# Tuning a helical minibinder against ribonuclease VapC

The starting design was an 89-residue minibinder that rested its third and fourth helices against the ribonuclease VapC.

Target sequence: MSLVLDSSVALSWFFKDEQTEISRVLLERVAAEAAVVPSLWRYEIANALQTAIRRQRIDTAFRDRALTNLAALPIEIDPECDDQAWTASTTLAERHRLTVYDAAYLELAQRRSLPLATFDTDLIAAAGAEMVPLATM

Starting binder sequence: SLEEQPREALKALRKLVKSKADQARVRELEQWFDDAIGKKGDLPEKGKLKVAFKVQREAFKIAKESGISSDDVFRFRSRFRRFIDYAFF

Predicted starting complex, target first:
Amino acid sequence: MSLVLDSSVALSWFFKDEQTEISRVLLERVAAEAAVVPSLWRYEIANALQTAIRRQRIDTAFRDRALTNLAALPIEIDPECDDQAWTASTTLAERHRLTVYDAAYLELAQRRSLPLATFDTDLIAAAGAEMVPLATM
Amino acid sequence: SLEEQPREALKALRKLVKSKADQARVRELEQWFDDAIGKKGDLPEKGKLKVAFKVQREAFKIAKESGISSDDVFRFRSRFRRFIDYAFF
């Protein structure tokens, strides 16, 4: 288990305008060494793909392929995140002016002592303040 | 293909690992792959992708753990990287 994976990073693997060298290295790392996510991650992925369909950026075949590819990767759901949702995650969200959804990733990274992979600038800043390492090359 | 690339990885790995324990790990992974894919490749393409990723990942893990040369481990990392490019890009 090598990192906590934010949905923004995983989505970047499928959109050409979001693909970077860093996003490709993270895909390789996840595929080789696994990642952990909160349970809400699956809904965030599904919702982002549905939004992209609604805005005519992708079609349903693209969504189905992206979901199939993600399901093939060793991405594990942390079983304790729900227990933290009304306690540690809410505290982090208040402290850093994050949504509770974003704070769940920060809480998971702290509790597991794992680096956080994210492109979200607010979450990057909060990780720095909490001394949570960011996953990079 | 999703069947050929994992088989090539397993063949290469079998030739490189030296201990009886590591050879047994490779044979077990080969058998698992054969069972998962089915006799005629009956598994739908979605299932083949998941099985192929698991084989490629586990083959790379065995290579890293088997005490083979660092050059040989690098070749397996490169093989895994190429498979990822094939599957996602």
């Amino acid at each position: 288990m090598s990192l906590v994976l934010d949905s923004s990073v995983a989505l970047s693997w499928f959109f050409k305008d979001e693909q970077t060298e860093i996003s490709r290295v993270l895909l390789e790392r996840v595929a080789a060494e696994a990642a952990v996510v909160p349970s809400l991650w699956r809904y965030e992925i599904a919702n982002a793909l549905q939004t992209a369909i609604r805005r005519q950026r992708i079609d349903t075949a693209f969504r189905d392929r992206a979901l199939t590819n993600l399901a093939a990767l060793p991405i594990e759901i942390d079983p304790e995140c729900d227990d933290q949702a009304w306690t540690a995650s809410t505290t982090l969200a208040e402290r850093h002016r994050l949504t509770v959804y974003d704070a769940a990733y920060l809480e998971l990274a702290q509790r597991r002592s794992l680096p956080l992979a994210t492109f979200d600038t607010d979450l990057i800043a909060a990780a720095g303040a909490e001394m949570v390492p960011l996953a990079t090359m | 293909s999703l069947e050929e690339q994992p088989r090539e990885a397993l063949k290469a790995l079998r030739k490189l690992v030296k201990s009886k324990a590591d050879q047994a790990r490779v044979r077990e992974l080969e058998q698992w792959f054969d069972d998962a894919i089915g006799k005629k490749g009956d598994l739908p393409e979605k299932g083949k992708l998941k099985v192929a990723f698991k084989v490629q990942r586990e083959a790379f893990k065995i290579a890293k753990e088997s005490g083979i040369s660092s050059d040989d481990v690098f070749r397996f990392r490169s093989r895994f990287r190429r498979f990822i490019d094939y599957a996602f890009f």

Along the binder's helix 3, Lys46, Leu49, Lys50 and Phe53 covered the target's Thr68, Asn69, Ala72 and Leu73, while Arg57 and Phe60 reached its Ala32. From helix 4, Phe80 and Ile84 lay over the target helix carrying Leu27 and Ala31, and Arg81 formed a salt bridge with its Glu28. The binder ended with Phe88, set among the target's Phe14, Leu27, Asn69 and Leu73, and Phe89, on a loop beside the target's Gln19 and Arg24.

Every structure and every binding outcome described here was computed, not measured. Each round was compared with the parent sequence, meaning the best design up to that point, and all changes were made to the binder.

## Round 1: Leu49→Met

Predicted affinity fell when Leu49, in helix 3, became methionine. The leucine had rested on the target's Thr68, Asn69 and Ala72, but the variant could not be placed reliably on the target. Methionine is similarly hydrophobic but longer and more flexible, so leucine's shape may have mattered.

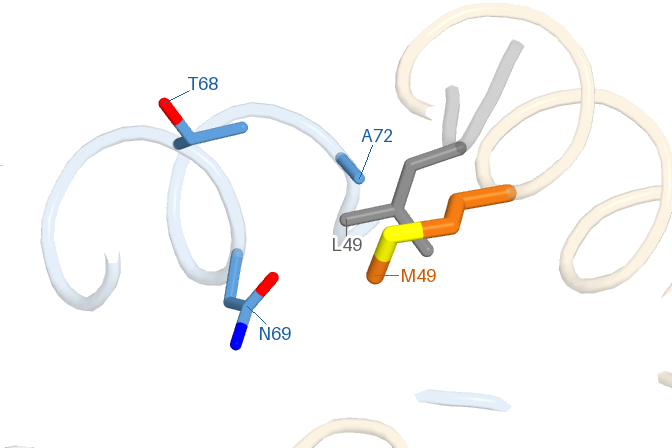
Leu49→Met beside the target's Thr68, Asn69 and Ala72, with the old side chain in gray, the new one in orange and target residues in blue. In every panel, a dashed line is a polar contact in that particular model; the discussion ignores those that don't recur across predictions.

## Round 2: Phe88→Tyr

The predicted effect of Phe88→Tyr, at the end of helix 4, was negative. Phenylalanine had fitted among the target's Phe14, Leu27, Asn69 and Leu73, whereas tyrosine left the binding arrangement uncertain. Its extra hydroxyl needs both room and a hydrogen-bonding partner, which this largely nonpolar site may not have offered.

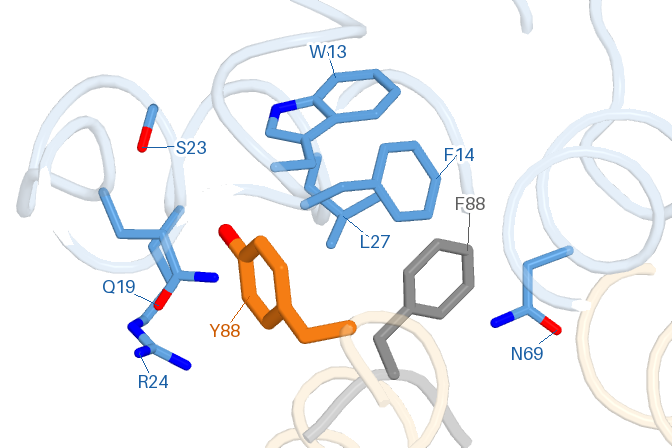
Phe88→Tyr with nearby target residues including Phe14, Leu27 and Asn69.

## Round 3: Lys50→Glu, Arg57→Lys and Ala87→Ser

Together, Lys50→Glu, Arg57→Lys and Ala87→Ser were predicted to be harmful. In the parent sequence, Lys50 had lain against the target's Ala72, Arg57 had met Ala32 and Pro74, and Ala87 had grazed Asn69. No dependable complex emerged, so the charge reversal, the smaller basic group and the added hydroxyl could not be judged separately.

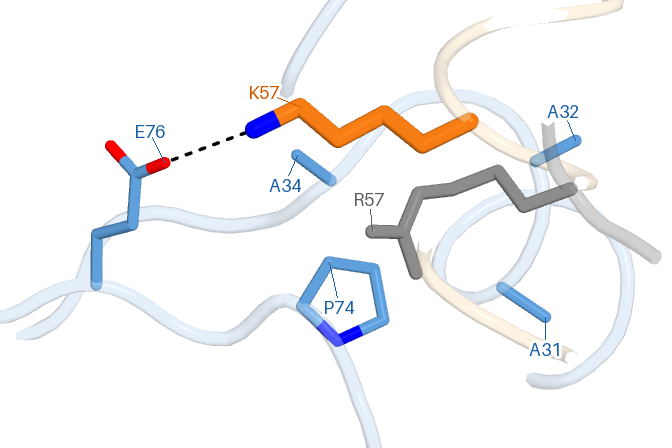
Arg57→Lys near the target's Ala31, Ala32 and Pro74.

## Round 4: Ala87→Val

With valine replacing Ala87 in helix 4, predicted affinity rose. Alanine had only brushed the target's Asn69, while Val87 made a backbone hydrogen bond to it. Valine's side chain cannot form hydrogen bonds, so its added bulk probably helped indirectly, by settling this end of the helix into position. Val87 joined the parent sequence.

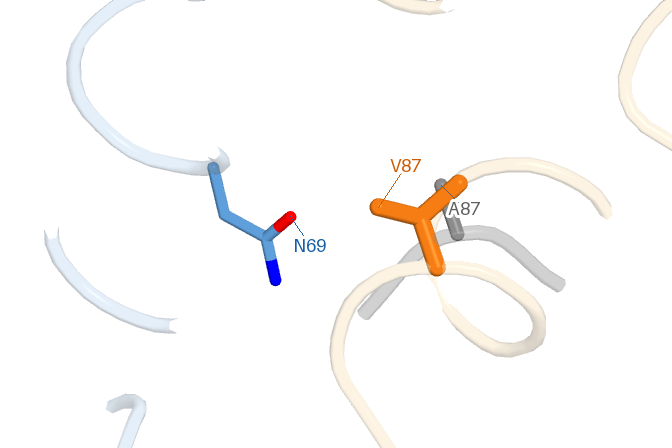
Ala87→Val next to the target's Asn69.

## Round 5: Asp85→Phe

Asp85→Phe, also in helix 4, brought a large decrease in predicted affinity. The aspartate had formed a salt bridge with the target's Arg24, and the variant had no convincing placement. In this sequence, the bulky neutral ring apparently could not make up for the lost charge pair.

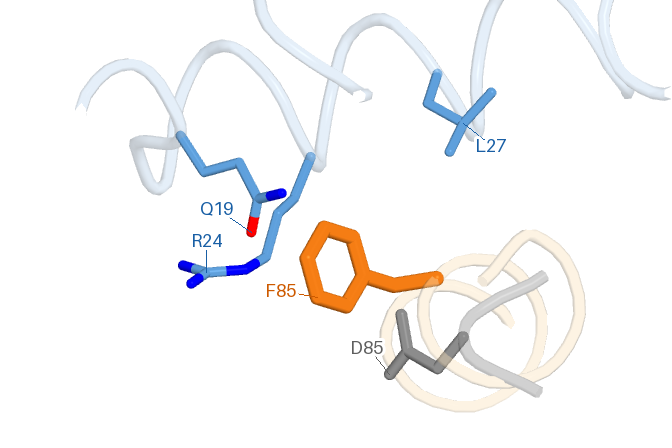
Asp85→Phe facing the target's Gln19, Arg24 and Leu27.

## Round 6: Phe60→Ser

Exchanging Phe60 in helix 3 for serine left predicted affinity about the same. The ring had touched the target's Ala32, while serine kept no lasting contact. Elsewhere, the binder's Arg81 lost a salt bridge with the target's Glu21, and its Asp85 came close to the like-charged Glu28. The ring seemed dispensable, but the parent sequence stayed as it was.

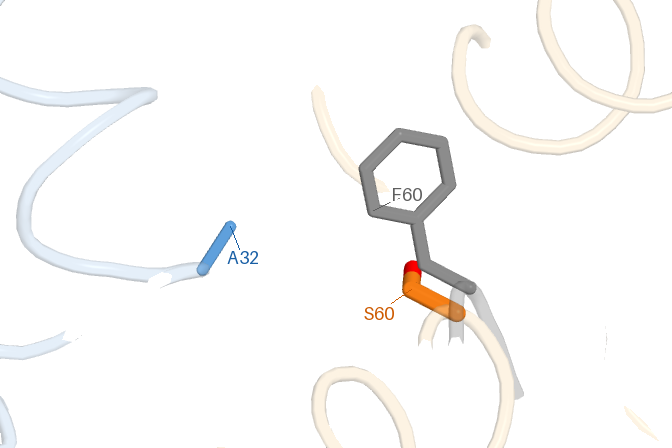
Phe60→Ser beside the target's Ala32.

## Round 7: Leu49→Val

Predicted affinity dropped sharply with Leu49→Val. Leucine's packing on the target's Thr68, Asn69 and Ala72 gave way to an uncertain complex. Valine is shorter and branches right next to the backbone, so it may have fallen short of the target or strained helix 3.

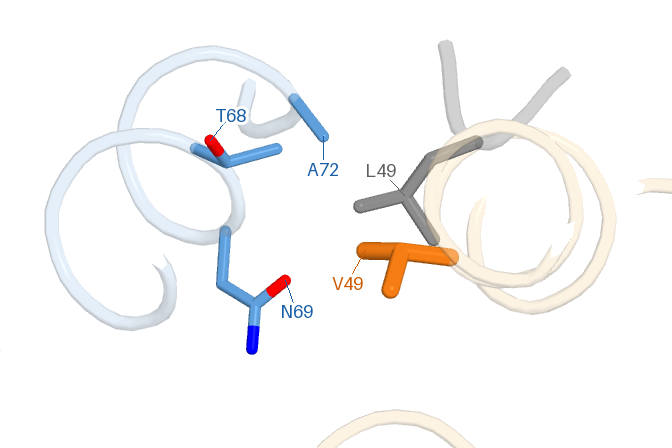
Leu49→Val opposite the target's Thr68, Asn69 and Ala72.

## Round 8: Leu49→Tyr

Leu49→Tyr was predicted to be very harmful. Again, nothing trustworthy replaced leucine's contacts with the target's Thr68, Asn69 and Ala72. With a flexible, a smaller and a larger side chain all faring worse, the likeliest reading was a close steric fit that suited leucine.

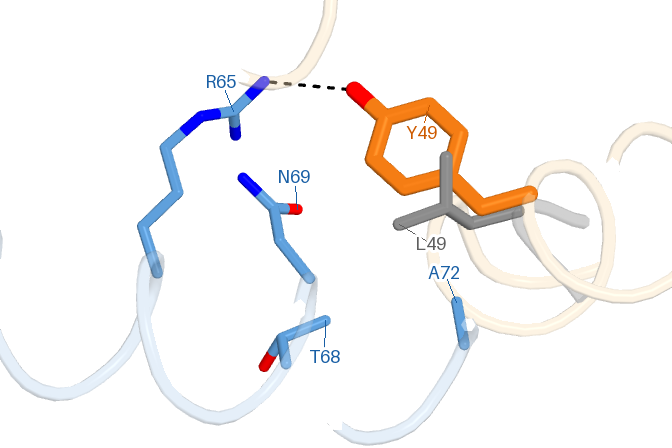
Leu49→Tyr with the target's Arg65, Thr68, Asn69 and Ala72.

## Round 9: Lys46→Leu, Ile84→Val and Asp85→Phe

Combining Lys46→Leu, Ile84→Val and Asp85→Phe increased predicted affinity. In helix 3, Lys46 had met only the target's Thr68, but leucine also covered Ala71 and Ala72, whose methyl groups suit a nonpolar partner. In helix 4, the smaller Val84 kept the target's Leu27 and Ala31 and let go of Glu28. Phe85 traded the salt bridge with Arg24 for packing against that arginine and Leu27. Some other contacts lapsed: the binder's Leu49, Phe53 and Phe60 parted from the target's Asn69, Ala31 and Ala32, respectively.

Asp85→Phe alone had been predicted to do great harm, so one or both companions evidently accommodated or outweighed it. Perhaps trimming the neighboring position 84 made room for the ring, though no single change could be credited. All three were carried forward.

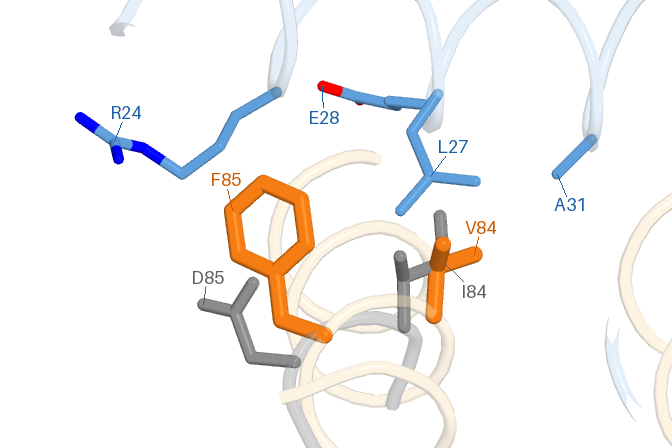
Ile84→Val and Asp85→Phe against the target's Arg24, Leu27, Glu28 and Ala31.

## Round 10: Phe88→Trp

Tryptophan in place of Phe88 had a strongly negative predicted effect. The contacts with the target's Phe14, Leu27, Asn69 and Leu73 could no longer be established, as the whole arrangement became doubtful. Like tyrosine, tryptophan adds both size and a polar group, suggesting that the site preferred a plain phenyl ring.

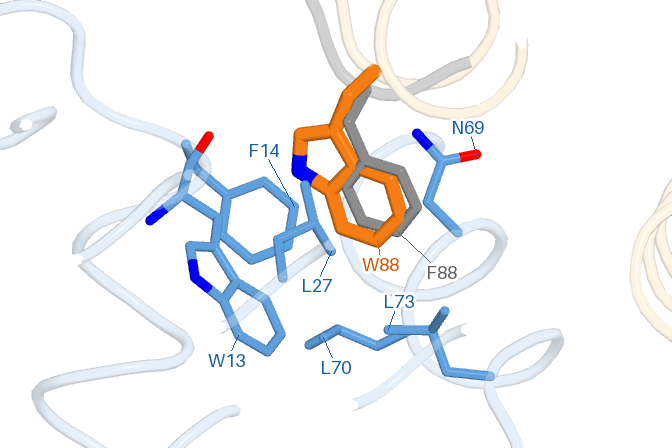
Phe88→Trp among the target's Trp13, Phe14, Leu27, Asn69 and Leu73.

## Round 11: Phe80→Val

Predicted affinity decreased when Phe80 in helix 4 became valine. The ring had covered the target's Ala31 and Ala32, which valine did not consistently reach. The binder's Phe53 picked up Ala31, and Phe60 met Ala32 and Glu33. However, Val84 lost the target's Ala31, Val87 lost its hydrogen bond to Asn69, and Phe89 lost a contact with Trp13. The large ring seemed to help seat the rest of helix 4.

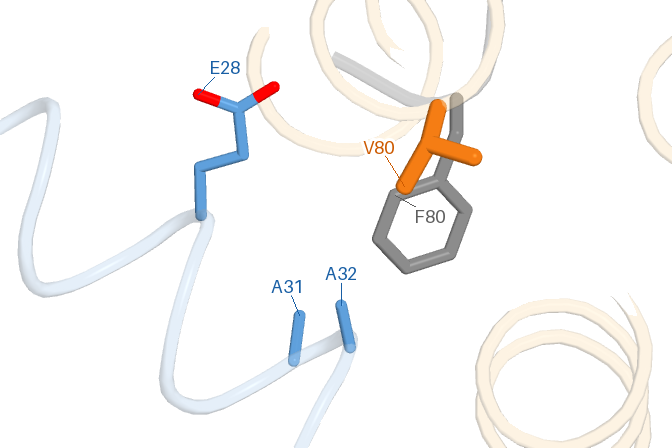
Phe80→Val over the target's Glu28, Ala31 and Ala32.

## Round 12: Leu46→Arg, Phe85→His and Phe88→Asn

Leu46→Arg, Phe85→His and Phe88→Asn together sent predicted affinity down steeply. Leu46 had covered the target's Thr68, Ala71 and Ala72, Phe85 had leaned on Arg24 and Leu27, and Phe88 had filled the site by Phe14. The variant found no reliable position. Making all three more polar plausibly removed too much hydrophobic packing, but their individual shares remained unknown.

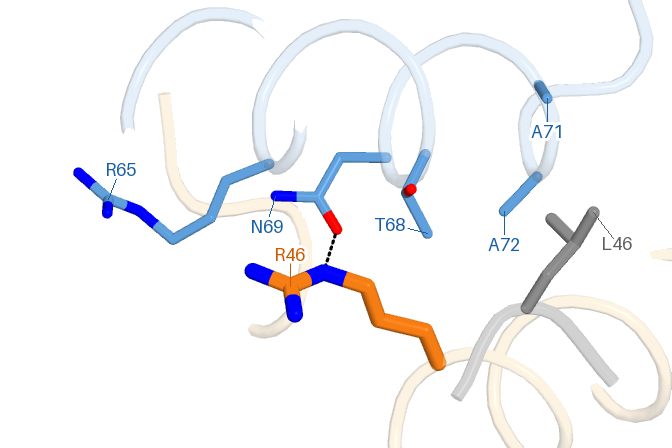
Leu46→Arg near the target's Arg65, Thr68, Ala71 and Ala72.

## Round 13: Arg57→Ile

Arg57→Ile, in helix 3, was predicted to be harmful. Arginine had stretched across the target's Ala32 and Pro74, whereas isoleucine merely skimmed Ala31. A new contact between the binder's Phe80 and the target's Glu28 did not compensate. Arginine's long chain and flat tip can pack against nonpolar surfaces, and that reach probably counted for more than extra hydrophobicity.

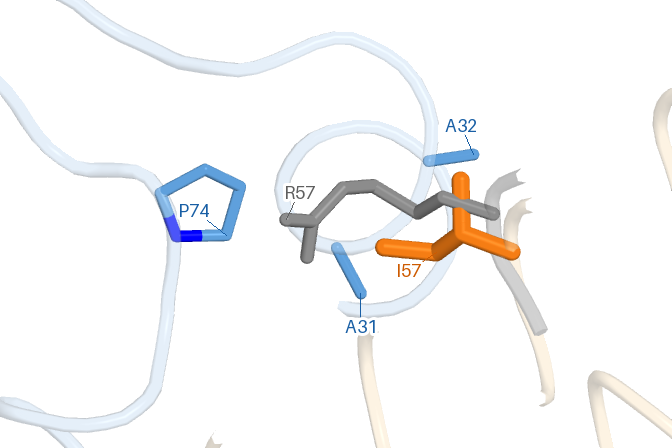
Arg57→Ile by the target's Ala31, Ala32 and Pro74.

## Round 14: Phe53→Val, Arg57→Leu and Phe85→Leu

The predicted effect of Phe53→Val, Arg57→Leu and Phe85→Leu was heavily negative. The original residues had touched the target at Ala72, at Ala32 and Pro74, and at Arg24 and Leu27, respectively. Their smaller replacements gave no credible complex. Shortening all three may have left gaps, although the loss could not be pinned on any one.

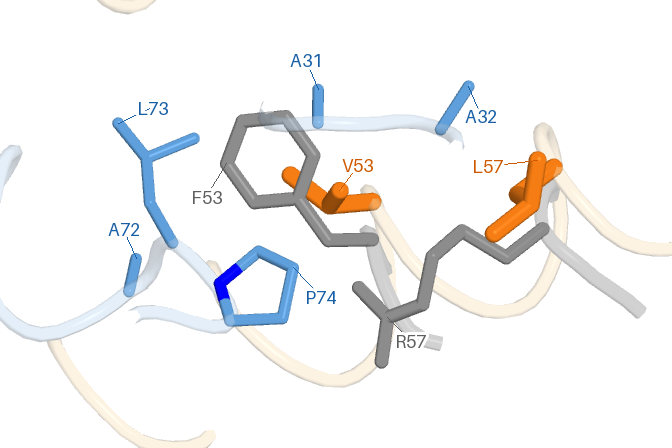
Arg57→Leu and Phe53→Val with the target's Ala31, Ala32, Ala72, Leu73 and Pro74.

## Round 15: Phe89→Arg

Replacing the terminal Phe89 with arginine was predicted to be essentially harmless. Phenylalanine had touched the target's Trp13, Gln19, Arg24 and Leu27, yet arginine held no persistent contact. The contacts did not explain this tolerance, though a chain end may be too mobile to contribute much. The parent sequence kept Phe89.

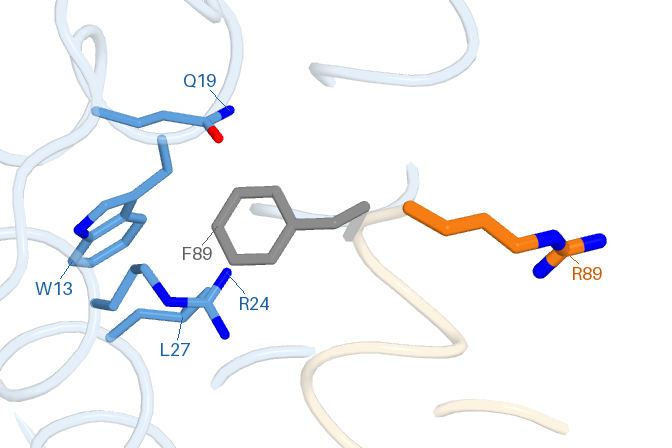
Phe89→Arg alongside the target's Trp13, Gln19, Arg24 and Leu27.

## Round 16: Glu45→Arg

Predicted affinity increased with Glu45→Arg in helix 3. Glutamate had scarcely reached the target's Thr68, while arginine packed against Arg65 and formed a hydrogen bond with Asn69. Farther away, the binder's Arg77 gained a salt bridge with the target's Glu33. Arg45 and the target's Arg65 put two positive charges close together, but arginines can stack, and the new interactions apparently outweighed any repulsion. The change was kept.

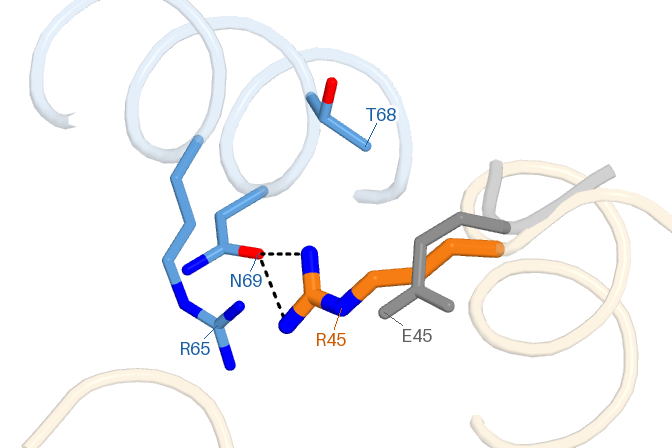
Glu45→Arg near the target's Arg65, Thr68 and Asn69.

## Round 17: Phe80→Val

Made in the parent sequence that now carried Arg45, Phe80→Val caused a large fall in predicted affinity. Position 80 again lost the target's Ala31 and Ala32, and the binder's Val84 again lost Ala31. Phe53 and Phe60 touched those alanines instead, and Arg81 formed a salt bridge with the target's Glu21, but neither adjustment made up the difference. The repeat supported the need for a large side chain here.

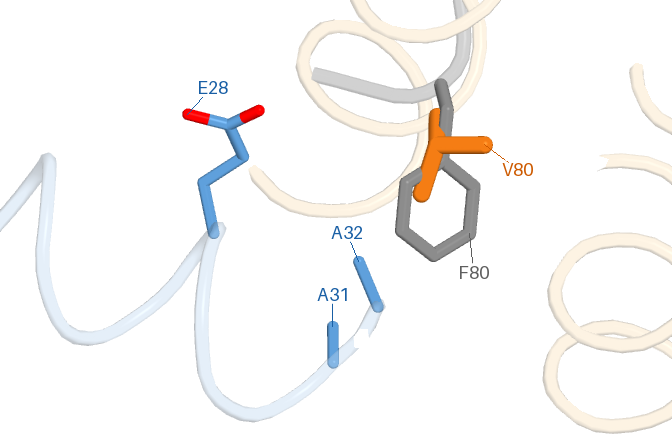
Phe80→Val facing the target's Glu28, Ala31 and Ala32.

## Round 18: Phe60→Leu

Phe60→Leu was predicted to be helpful. By this stage the phenylalanine had no stable contact with the target, and leucine made only a faint one with Ala32, too little to explain the gain. Since serine had been neutral in an earlier sequence, smaller size alone seemed an unlikely reason, and leucine may simply have suited helix 3 better. Leu60 was retained.

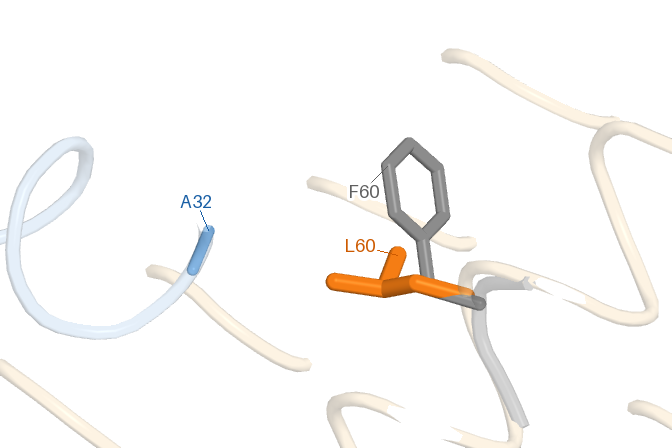
Phe60→Leu next to the target's Ala32.

## The final design

The best design came from round 18 and carried Glu45→Arg, Lys46→Leu, Phe60→Leu, Ile84→Val, Asp85→Phe and Ala87→Val. Its predicted affinity was far above that of the start, and its interface was modelled with confidence.

Final binder sequence: SLEEQPREALKALRKLVKSKADQARVRELEQWFDDAIGKKGDLPRLGKLKVAFKVQREALKIAKESGISSDDVFRFRSRFRRFVFYVFF

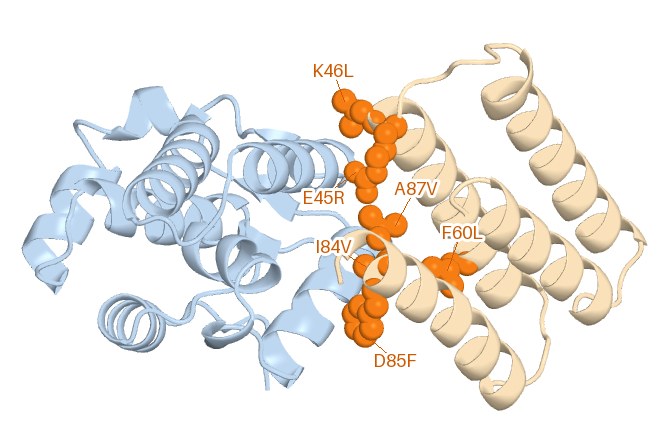
The final complex, with the target in pale blue, the binder in pale orange and side chains that differ from the start as orange spheres.

## What VapC wants from a binder

The predictions favor closely fitted, mostly nonpolar packing from two helices. On the binder's helix 4, they call for Phe88 in the site formed by the target's Phe14, Leu27, Asn69 and Leu73, and for Phe80 over its Ala31 and Ala32. Valine is preferred to alanine at binder position 87, beside the target's Asn69. On helix 3, they favor Leu49 against the target's Ala72 and the long Arg57 reaching to its Pro74. The binder's Lys50 and Phe53 also rest on Ala72, but neither was changed alone.

At the margins, the predictions favor the binder's Arg45, hydrogen-bonded to the target's Asn69, and leucine at position 60. The binder's Arg77 pairs with the target's Glu28 and Glu33 in the final model, although it was never varied. Leu46, Val84 and Phe85 are supported only as a set, and position 89 appears forgiving.

They argue against enlarging Phe88 or making it polar, shrinking Phe80, shortening Arg57, swapping Leu49 for methionine, valine or tyrosine, and replacing Asp85 with phenylalanine on its own.